# Tuning a nanobody interface against HypA

Target, hydrogenase maturation factor HypA from the PVC group: MHEVSICQSVIESLYRELSCRNIPPQRVTRVVLAVGALRQVVPDFMQEAFRMLTRDTELDHCELELKIVPVSLECSHCRRTFPCERPTFQCPGCGSEEIMIRGGDGIALESISVETGHPGEEDGRCDA

Starting nanobody: QVQLVESGGGLVQAGGSLRLSCAASGIISSIYGMGWYRQAPGKERELVAGIFSSSGFTYYADSVKGRFTISRDNAKNTVYLQMNSLKPEDTAVYYCAAGPGNFLGEKYWGQGTQVTVSS

Computed backbone of the complex, before any changes:
Amino acid sequence: MHEVSICQSVIESLYRELSCRNIPPQRVTRVVLAVGALRQVVPDFMQEAFRMLTRDTELDHCELELKIVPVSLECSHCRRTFPCERPTFQCPGCGSEEIMIRGGDGIALESISVETGHPGEEDGRCDA
Amino acid sequence: QVQLVESGGGLVQAGGSLRLSCAASGIISSIYGMGWYRQAPGKERELVAGIFSSSGFTYYADSVKGRFTISRDNAKNTVYLQMNSLKPEDTAVYYCAAGPGNFLGEKYWGQGTQVTVSS
């Protein structure tokens, strides 16, 4: 299942961040995942997959929050960025048809919440 | 289904080393990660180290970081735990685990192998 594979990758990314920051997984309470709208994930399936993979593990108490990132476009001509409200092939500023996707096509681990601590603590040991 | 067989445990003096092995057999494609847990008398089972099948990324508990090394031999479907600079608090039954989620879960467990570190 597509959502299960995504969640497996998310969990691996989470452990990389925790290892780098020396945060025990048991302290993680919430993970915010930014998911591009073009990925077309089903939020309920994502939640179910995450719970299935984390139950009875160190992440049993960790909640997944999904943040859907809308499609964002950029004109190659004038560099204006604009939302994709309809299928459009023209920049609203200059009329160019040279349009690229700037956002809404990826998946990223946006934040990690921990008990009593801060995500993104001191670094210098964690260079991605 | 998957079968896990541990070996390599024993008695060792503090400061010594041991190498644990875990051989996996069966439906290996159902395993996303493998790892080691330990349980000391009167304590809960805790994660020690793990390795992801896809990337080979390794994870270590803080208490063993720098002293223990997990590795994998894909040809033998075997995961190793090299334990150096052993301390009496490392005394526990060590369990190999494997799962379809993270290597930390719990789906398949070995029988356990005793590691005893004397002072």
């Amino acid at each position: 299942m597509h959502e299960v594979s995504i969640c497996q990758s998310v969990i691996e990314s989470l452990y990389r961040e925790l290892s780098c920051r020396n945060i025990p997984p048991q302290r993680v309470t919430r993970v915010v995942l930014a998911v591009g709208a073009l990925r077309q994930v089903v939020p309920d399936f994502m939640q179910e997959a995450f719970r299935m993979l984390t139950r009875d593990t160190e992440l049993d108490h960790c909640e997944l929050e999904l943040k859907i990132v809308p499609v964002s476009l950029e004109c190659s001509h004038c560099r204006r960025t604009f939302p994709c409200e309809r299928p459009t092939f023209q920049c609203p500023g200059c009329g160019s048809e040279e349009i690229m996707i700037r956002g809404g096509d990826g998946i990223a681990l946006e934040s990690i919440s921990v008990e009593t601590g801060h995500p993104g603590e001191e670094d210098g040991r964690c260079d991605a | 289904q998957v079968q896990l067989v541990e070996s390599g445990g024993g008695l060792v003096q503090a400061g010594g080393s041991l190498r644990l092995s875990c051989a996996a057999s069966g439906i290996i494609s159902s395993i996303y990660g493998m790892g080691w847990y330990r349980q000391a008398p009167g304590k809960e089972r805790e994660l020690v180290a793990g390795i992801f099948s896809s990337s080979g990324f390794t994870y270590y508990a803080d208490s063993v970081k720098g002293r223990f090394t997990i590795s994998r031999d894909n040809a033998k479907n075997t995961v190793y735990l090299q334990m150096n600079s052993l301390k009496p608090e490392d005394t526990a039954v060590y369990y190999c685990a494997a799962g379809p989620g993270n290597f930390l879960g719990e789906k398949y467990w070995g029988q356990g192998t005793q590691v005893t570190v004397s002072s």

The site centred on a HypA helix bearing Q8, I11, E12, Y15 and R16. From the nanobody's second binding loop (CDR2), F52, F57 and Y59 gathered around target Y15, while S54 and S55 hydrogen-bonded to target E12. Y32 in CDR1 lay against target Q8, CDR3 reached Q8, I11 and Y15, and framework residues met nearby target loops.

All structures and binding changes described here were computed rather than measured. Residues are numbered sequentially along each chain, not by an antibody convention.

## Variant 1: G33R + L104G

With G33R + L104G, predicted binding came out much stronger than for the starting design. In CDR1, G33 had made no steady contact, whereas arginine lay against target Y15 and hydrogen-bonded to it. Its long stem and flat, polar tip can complement both the ring and the hydroxyl of a tyrosine. In CDR3, L104 had rested on that same Y15, but glycine only grazed target M52.

The pose shifted: binder N102 gained a hydrogen bond to target Q8, S55 lost its bond to target R16, and Y59 left target S19 and P25. Removing the leucine may have made room for the arginine, though their effects were not separated. Both substitutions were carried forward.

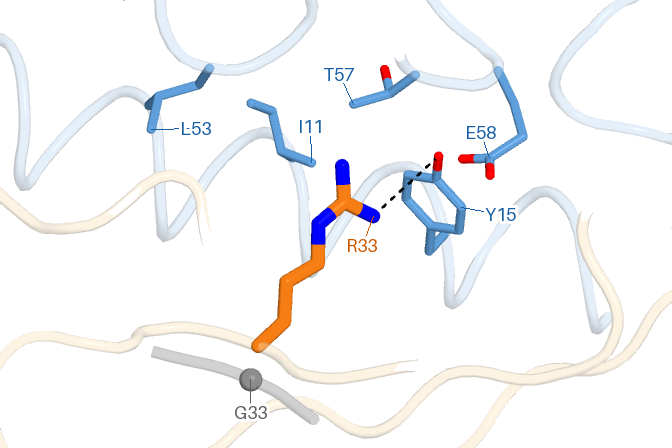
G33R, with the old residue in gray, the new side chain in orange and target I11, Y15, L53, T57 and E58 in blue. Only one of the repeated predictions is pictured each time, with dashes for its possible hydrogen bonds; a bond that most other predictions lack is treated as absent in the text.

## Variant 2: R33E + K107R

Following R33E + K107R, predicted binding was greatly reduced. R33 had held target Y15, while K107 in CDR3 had touched target D56 and hydrogen-bonded to the backbone of R55, despite their like charges. No reliable pose emerged. Glutamate may have been repelled by nearby target E58, and arginine at 107 preserved the positive charge near R55. The pair was dropped.

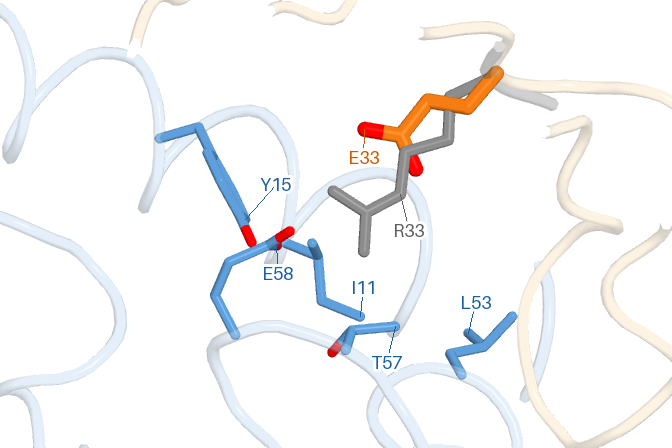
R33E laid onto the earlier pose, with target Y15 and E58.

## Variant 3: R33D + G104A

The R33D + G104A variant's modelled grip was far looser than that of the best design so far, and its position was uncertain. Aspartate, short and acidic, probably could not reproduce arginine's contacts with target Y15. Alanine added a methyl group where G104 had brushed target M52, with unknown effect. Neither was kept.

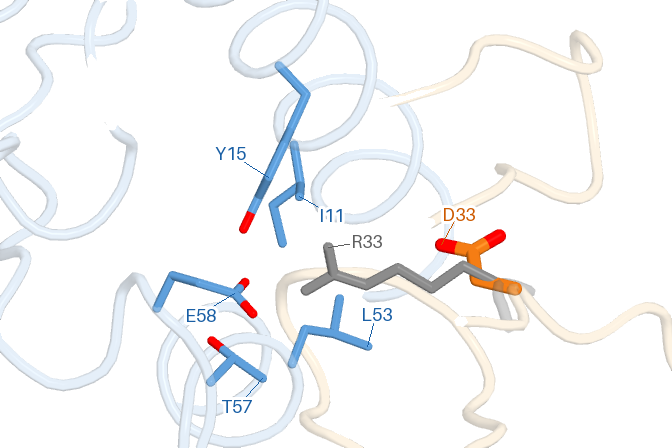
R33D laid onto the earlier pose, with target Y15, T57 and E58.

## Variant 4: R33M + F52R

R33M + F52R appeared highly detrimental to predicted binding. Methionine retained much of arginine's length but could not donate a hydrogen bond to target Y15. In CDR2, a charged side chain replaced a ring that had covered target I11, E12 and Y15. Either loss could explain the lack of a dependable pose, and variant 1 remained the best design so far.

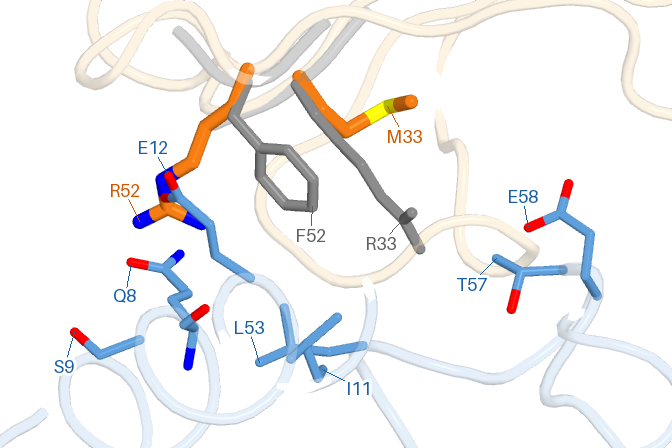
F52R and R33M laid onto the earlier pose, with target I11, E12 and L53.

## Variant 5: Y32W + S53I

With Y32W + S53I, computed binding came out stronger than for variant 1. Binder Y32 had packed against target Q8 and L53; tryptophan kept both and also reached I11. Its larger ring system plausibly covered this partly hydrophobic patch more fully. Position 53 in CDR2 made no steady contact as serine or isoleucine, although an indirect contribution remained possible. Both substitutions were carried forward.

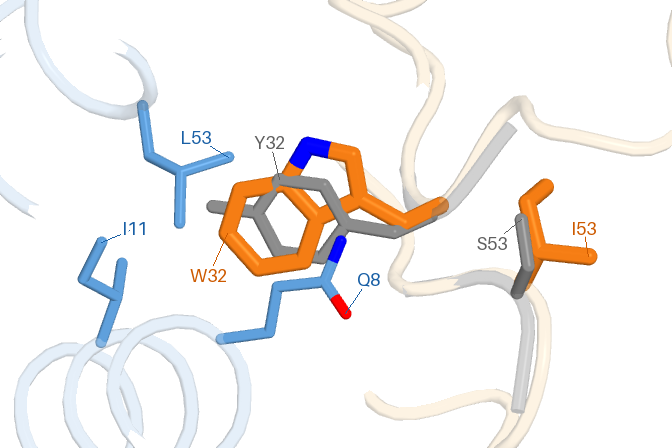
Y32W and S53I, with target Q8, I11 and L53.

## Variant 6: Y59S

Following Y59S, predicted binding fell sharply relative to variant 5. This CDR2 tyrosine had leaned on target Y15, and with serine the nanobody could not be placed reliably. Because the substitution came alone, the loss belonged to position 59, most likely because serine kept a hydroxyl but lacked the ring's reach and packing surface. Y59 was retained.

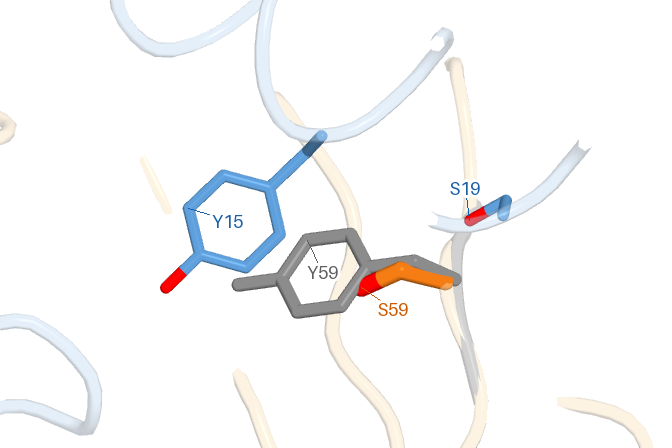
Y59S laid onto the earlier pose, with target Y15 and S19.

## Variant 7: W32Y + N102Y

The W32Y + N102Y variant's predicted grip was much looser than before. W32 had spanned target Q8, I11 and L53, whereas N102 in CDR3 had only skimmed Q8. The new contacts were uncertain. Since earlier designs had accommodated Y32, crowding by the bulky Y102 may have compounded the loss of tryptophan. Both were discarded.

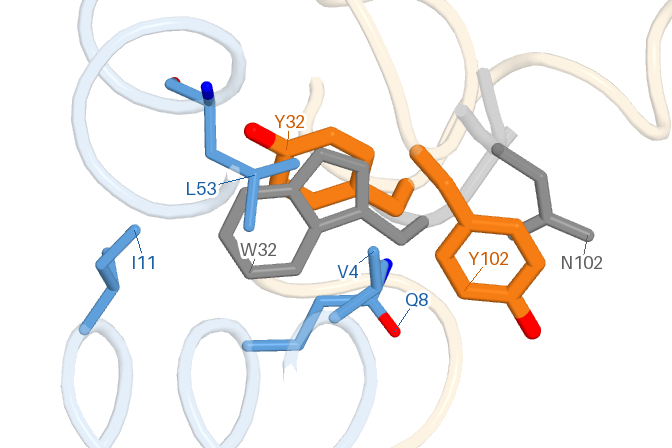
W32Y and N102Y, with target V4, Q8, I11 and L53.

## Variant 8: R33F + G104L

R33F + G104L appeared very damaging to modelled binding and gave no trustworthy pose. Phenylalanine offered a ring to target Y15 but could not replace arginine's hydrogen bond. Leucine restored bulk where G104 had lightly touched target M52, perhaps conflicting with the shifted pose. Variant 5 remained the best design so far.

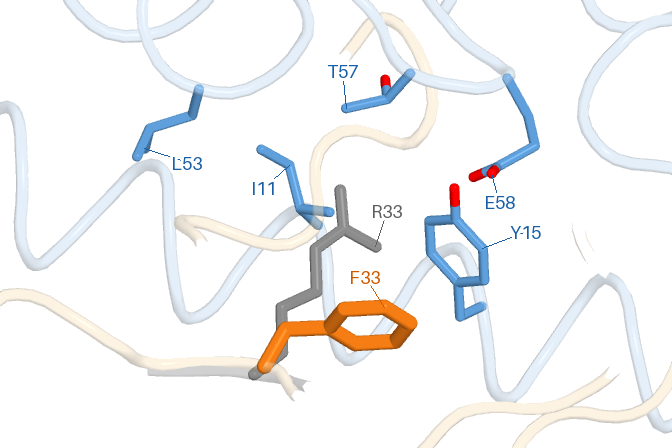
R33F laid onto the earlier pose, with target I11, Y15 and L53.

## Variant 9: W32N + P100G

With W32N + P100G, predicted binding came out far weaker than for variant 5, leaving the pose unresolved. Both W32 and P100 of CDR3 had rested against target L53. Small, polar asparagine was unlikely to cover the same surface as tryptophan, and glycine may also have loosened CDR3. Neither was adopted.

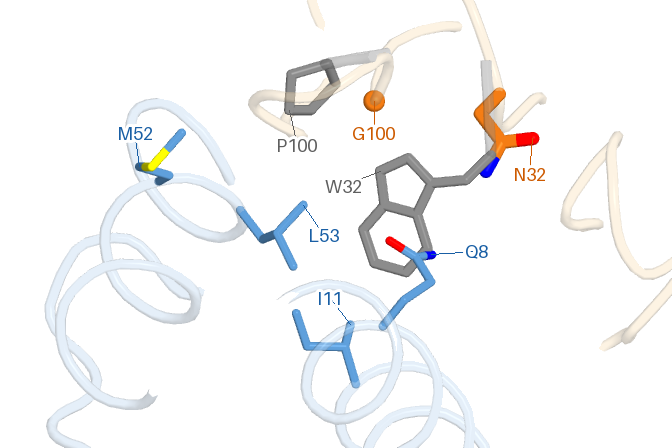
W32N and P100G, with target Q8, I11, M52 and L53.

## Variant 10: F52L + F103W

Following F52L + F103W, computed binding was greatly reduced. Binder F52 had lain against target E12 and Y15, and F103 in CDR3 against target M1. Both replacements stayed hydrophobic, which suggested that shape mattered: leucine lacks a flat face, and tryptophan needs more room. No reliable pose distinguished these explanations, and the pair was dropped.

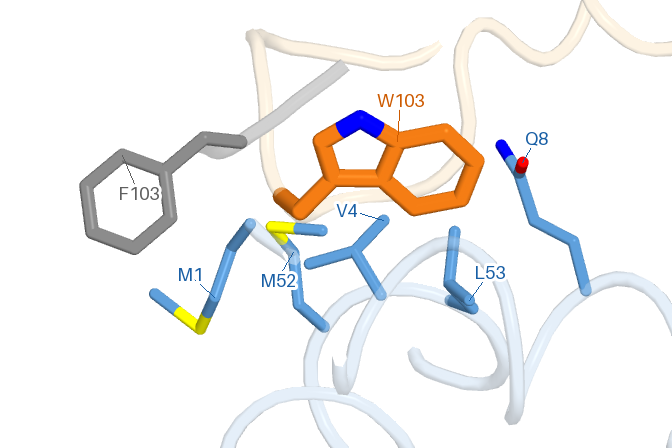
F103W laid onto the earlier pose, with target M1, V4 and M52.

## Variant 11: R33Y

The R33Y variant's expected grip was far looser than that of the best design so far, with no convincing pose. This substitution isolated position 33. Tyrosine can both pack and hydrogen-bond, as arginine had done against target Y15, yet those abilities did not suffice. Arginine's reach, flexibility or positive charge therefore seemed important, and R33 stayed.

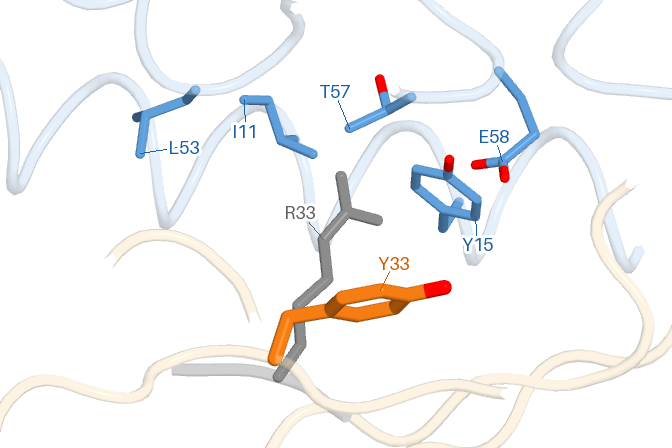
R33Y, with target I11, Y15 and E58.

## Variant 12: R33W + F103Q

R33W + F103Q appeared strongly detrimental to predicted binding, and the new contacts could not be established. Like tyrosine, rigid tryptophan may have been unable to match arginine's fit against target Y15. Glutamine meanwhile removed the ring that had touched target M1. Neither was carried forward.

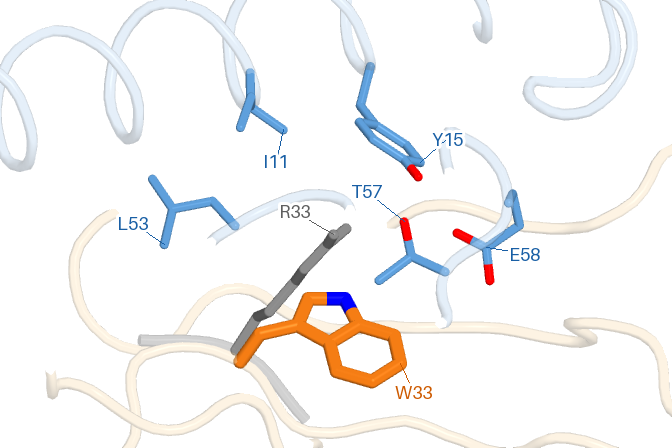
R33W laid onto the earlier pose, with target Y15, L53 and E58.

## Variant 13: F52V + S55Q

With F52V + S55Q, modelled binding came out much weaker than for variant 5, without a dependable pose. Both CDR2 residues had engaged target E12, F52 by packing and S55 by a hydrogen bond. Valine may have been too short to bridge E12 and Y15, or glutamine too long to preserve the bond. The pair was discarded.

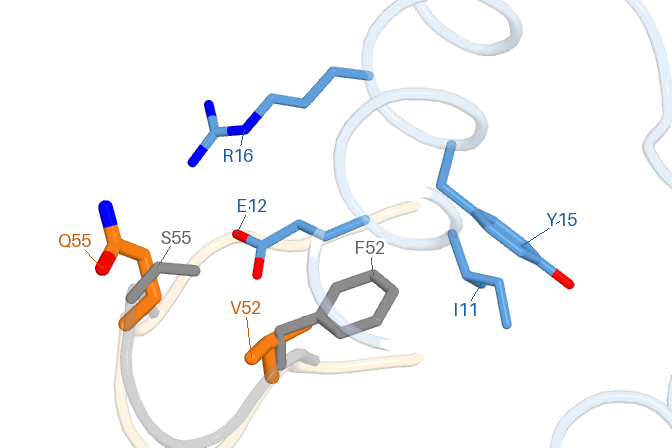
S55Q and F52V laid onto the earlier pose, with target E12, Y15 and R16.

## Variant 14: R33V + F52K

Following R33V + F52K, predicted binding dropped steeply, and no reliable pose was found. Two partners of target Y15 had changed together. Valine lacked arginine's length and polar tip, while lysine put a flexible, charged chain in place of a ring. Either could have been responsible, and variant 5 remained the best design so far.

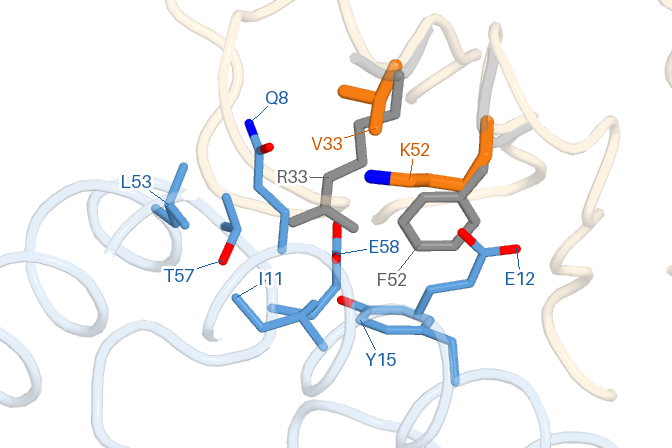
F52K and R33V laid onto the earlier pose, with target I11, E12 and Y15.

## Variant 15: P100S

The P100S variant's predicted grip was tighter than that of variant 5. Proline had packed against target L53, whereas serine only brushed it; elsewhere, binder F52 regained contact with target I11. Releasing proline's backbone constraint may have let the interface settle, but the local contacts alone did not explain the gain. P100S was kept.

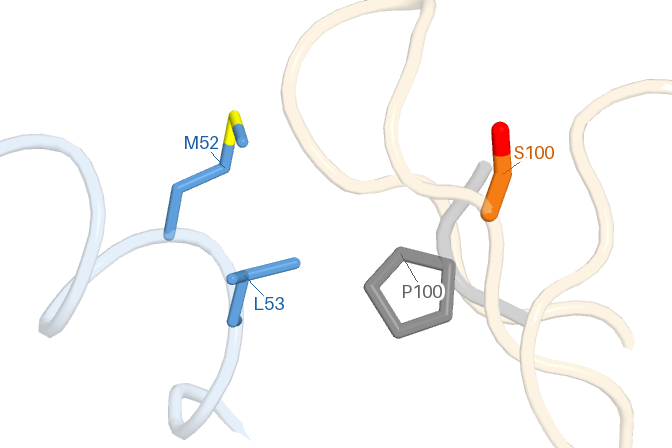
P100S, with target M52 and L53.

## The final design

The best design overall was variant 15: QVQLVESGGGLVQAGGSLRLSCAASGIISSIWRMGWYRQAPGKERELVAGIFISSGFTYYADSVKGRFTISRDNAKNTVYLQMNSLKPEDTAVYYCAAGSGNFGGEKYWGQGTQVTVSS

It carried G33R + Y32W + S53I + P100S + L104G and was predicted to bind far more strongly than the starting nanobody, through a confidently modelled interface.

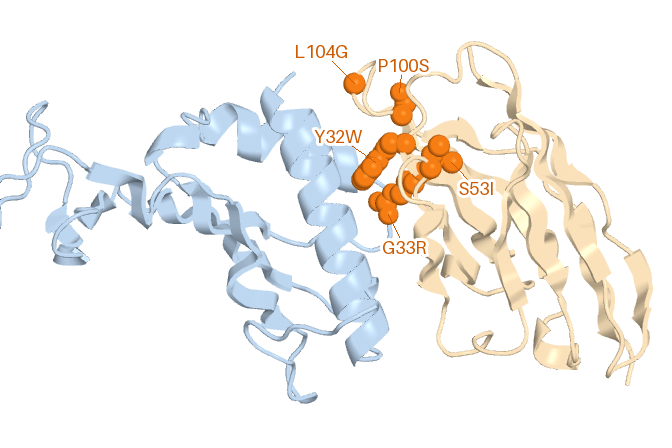
The final complex, with HypA in pale blue, the nanobody in pale orange and side chains differing from the start as orange spheres.

## What HypA wants from a binder

The predictions favored surrounding target Y15 with arginine at binder position 33 and aromatic rings at 52, 57 and 59. Single substitutions supported R33 and Y59; F52 was changed only in pairs, and F57 never. They also favored a broad tryptophan at 32 over target Q8, I11 and L53, and small residues in CDR3, namely serine at 100 and glycine at 104. Of those three, only serine's benefit was isolated.

Modelled hydrogen bonds completed the interface, joining binder S55 to target E12, framework Y37 and K65 to target E58 and N22, the G104 backbone to target R55, and K107 to the backbone of target D56.

The predictions disfavored every variant that replaced R33, whether with an acidic, aliphatic or aromatic residue, as well as removal of the ring at 59. On the less direct evidence of paired substitutions, they also argued against replacing F52, shrinking W32 or adding bulk at positions 102 to 104.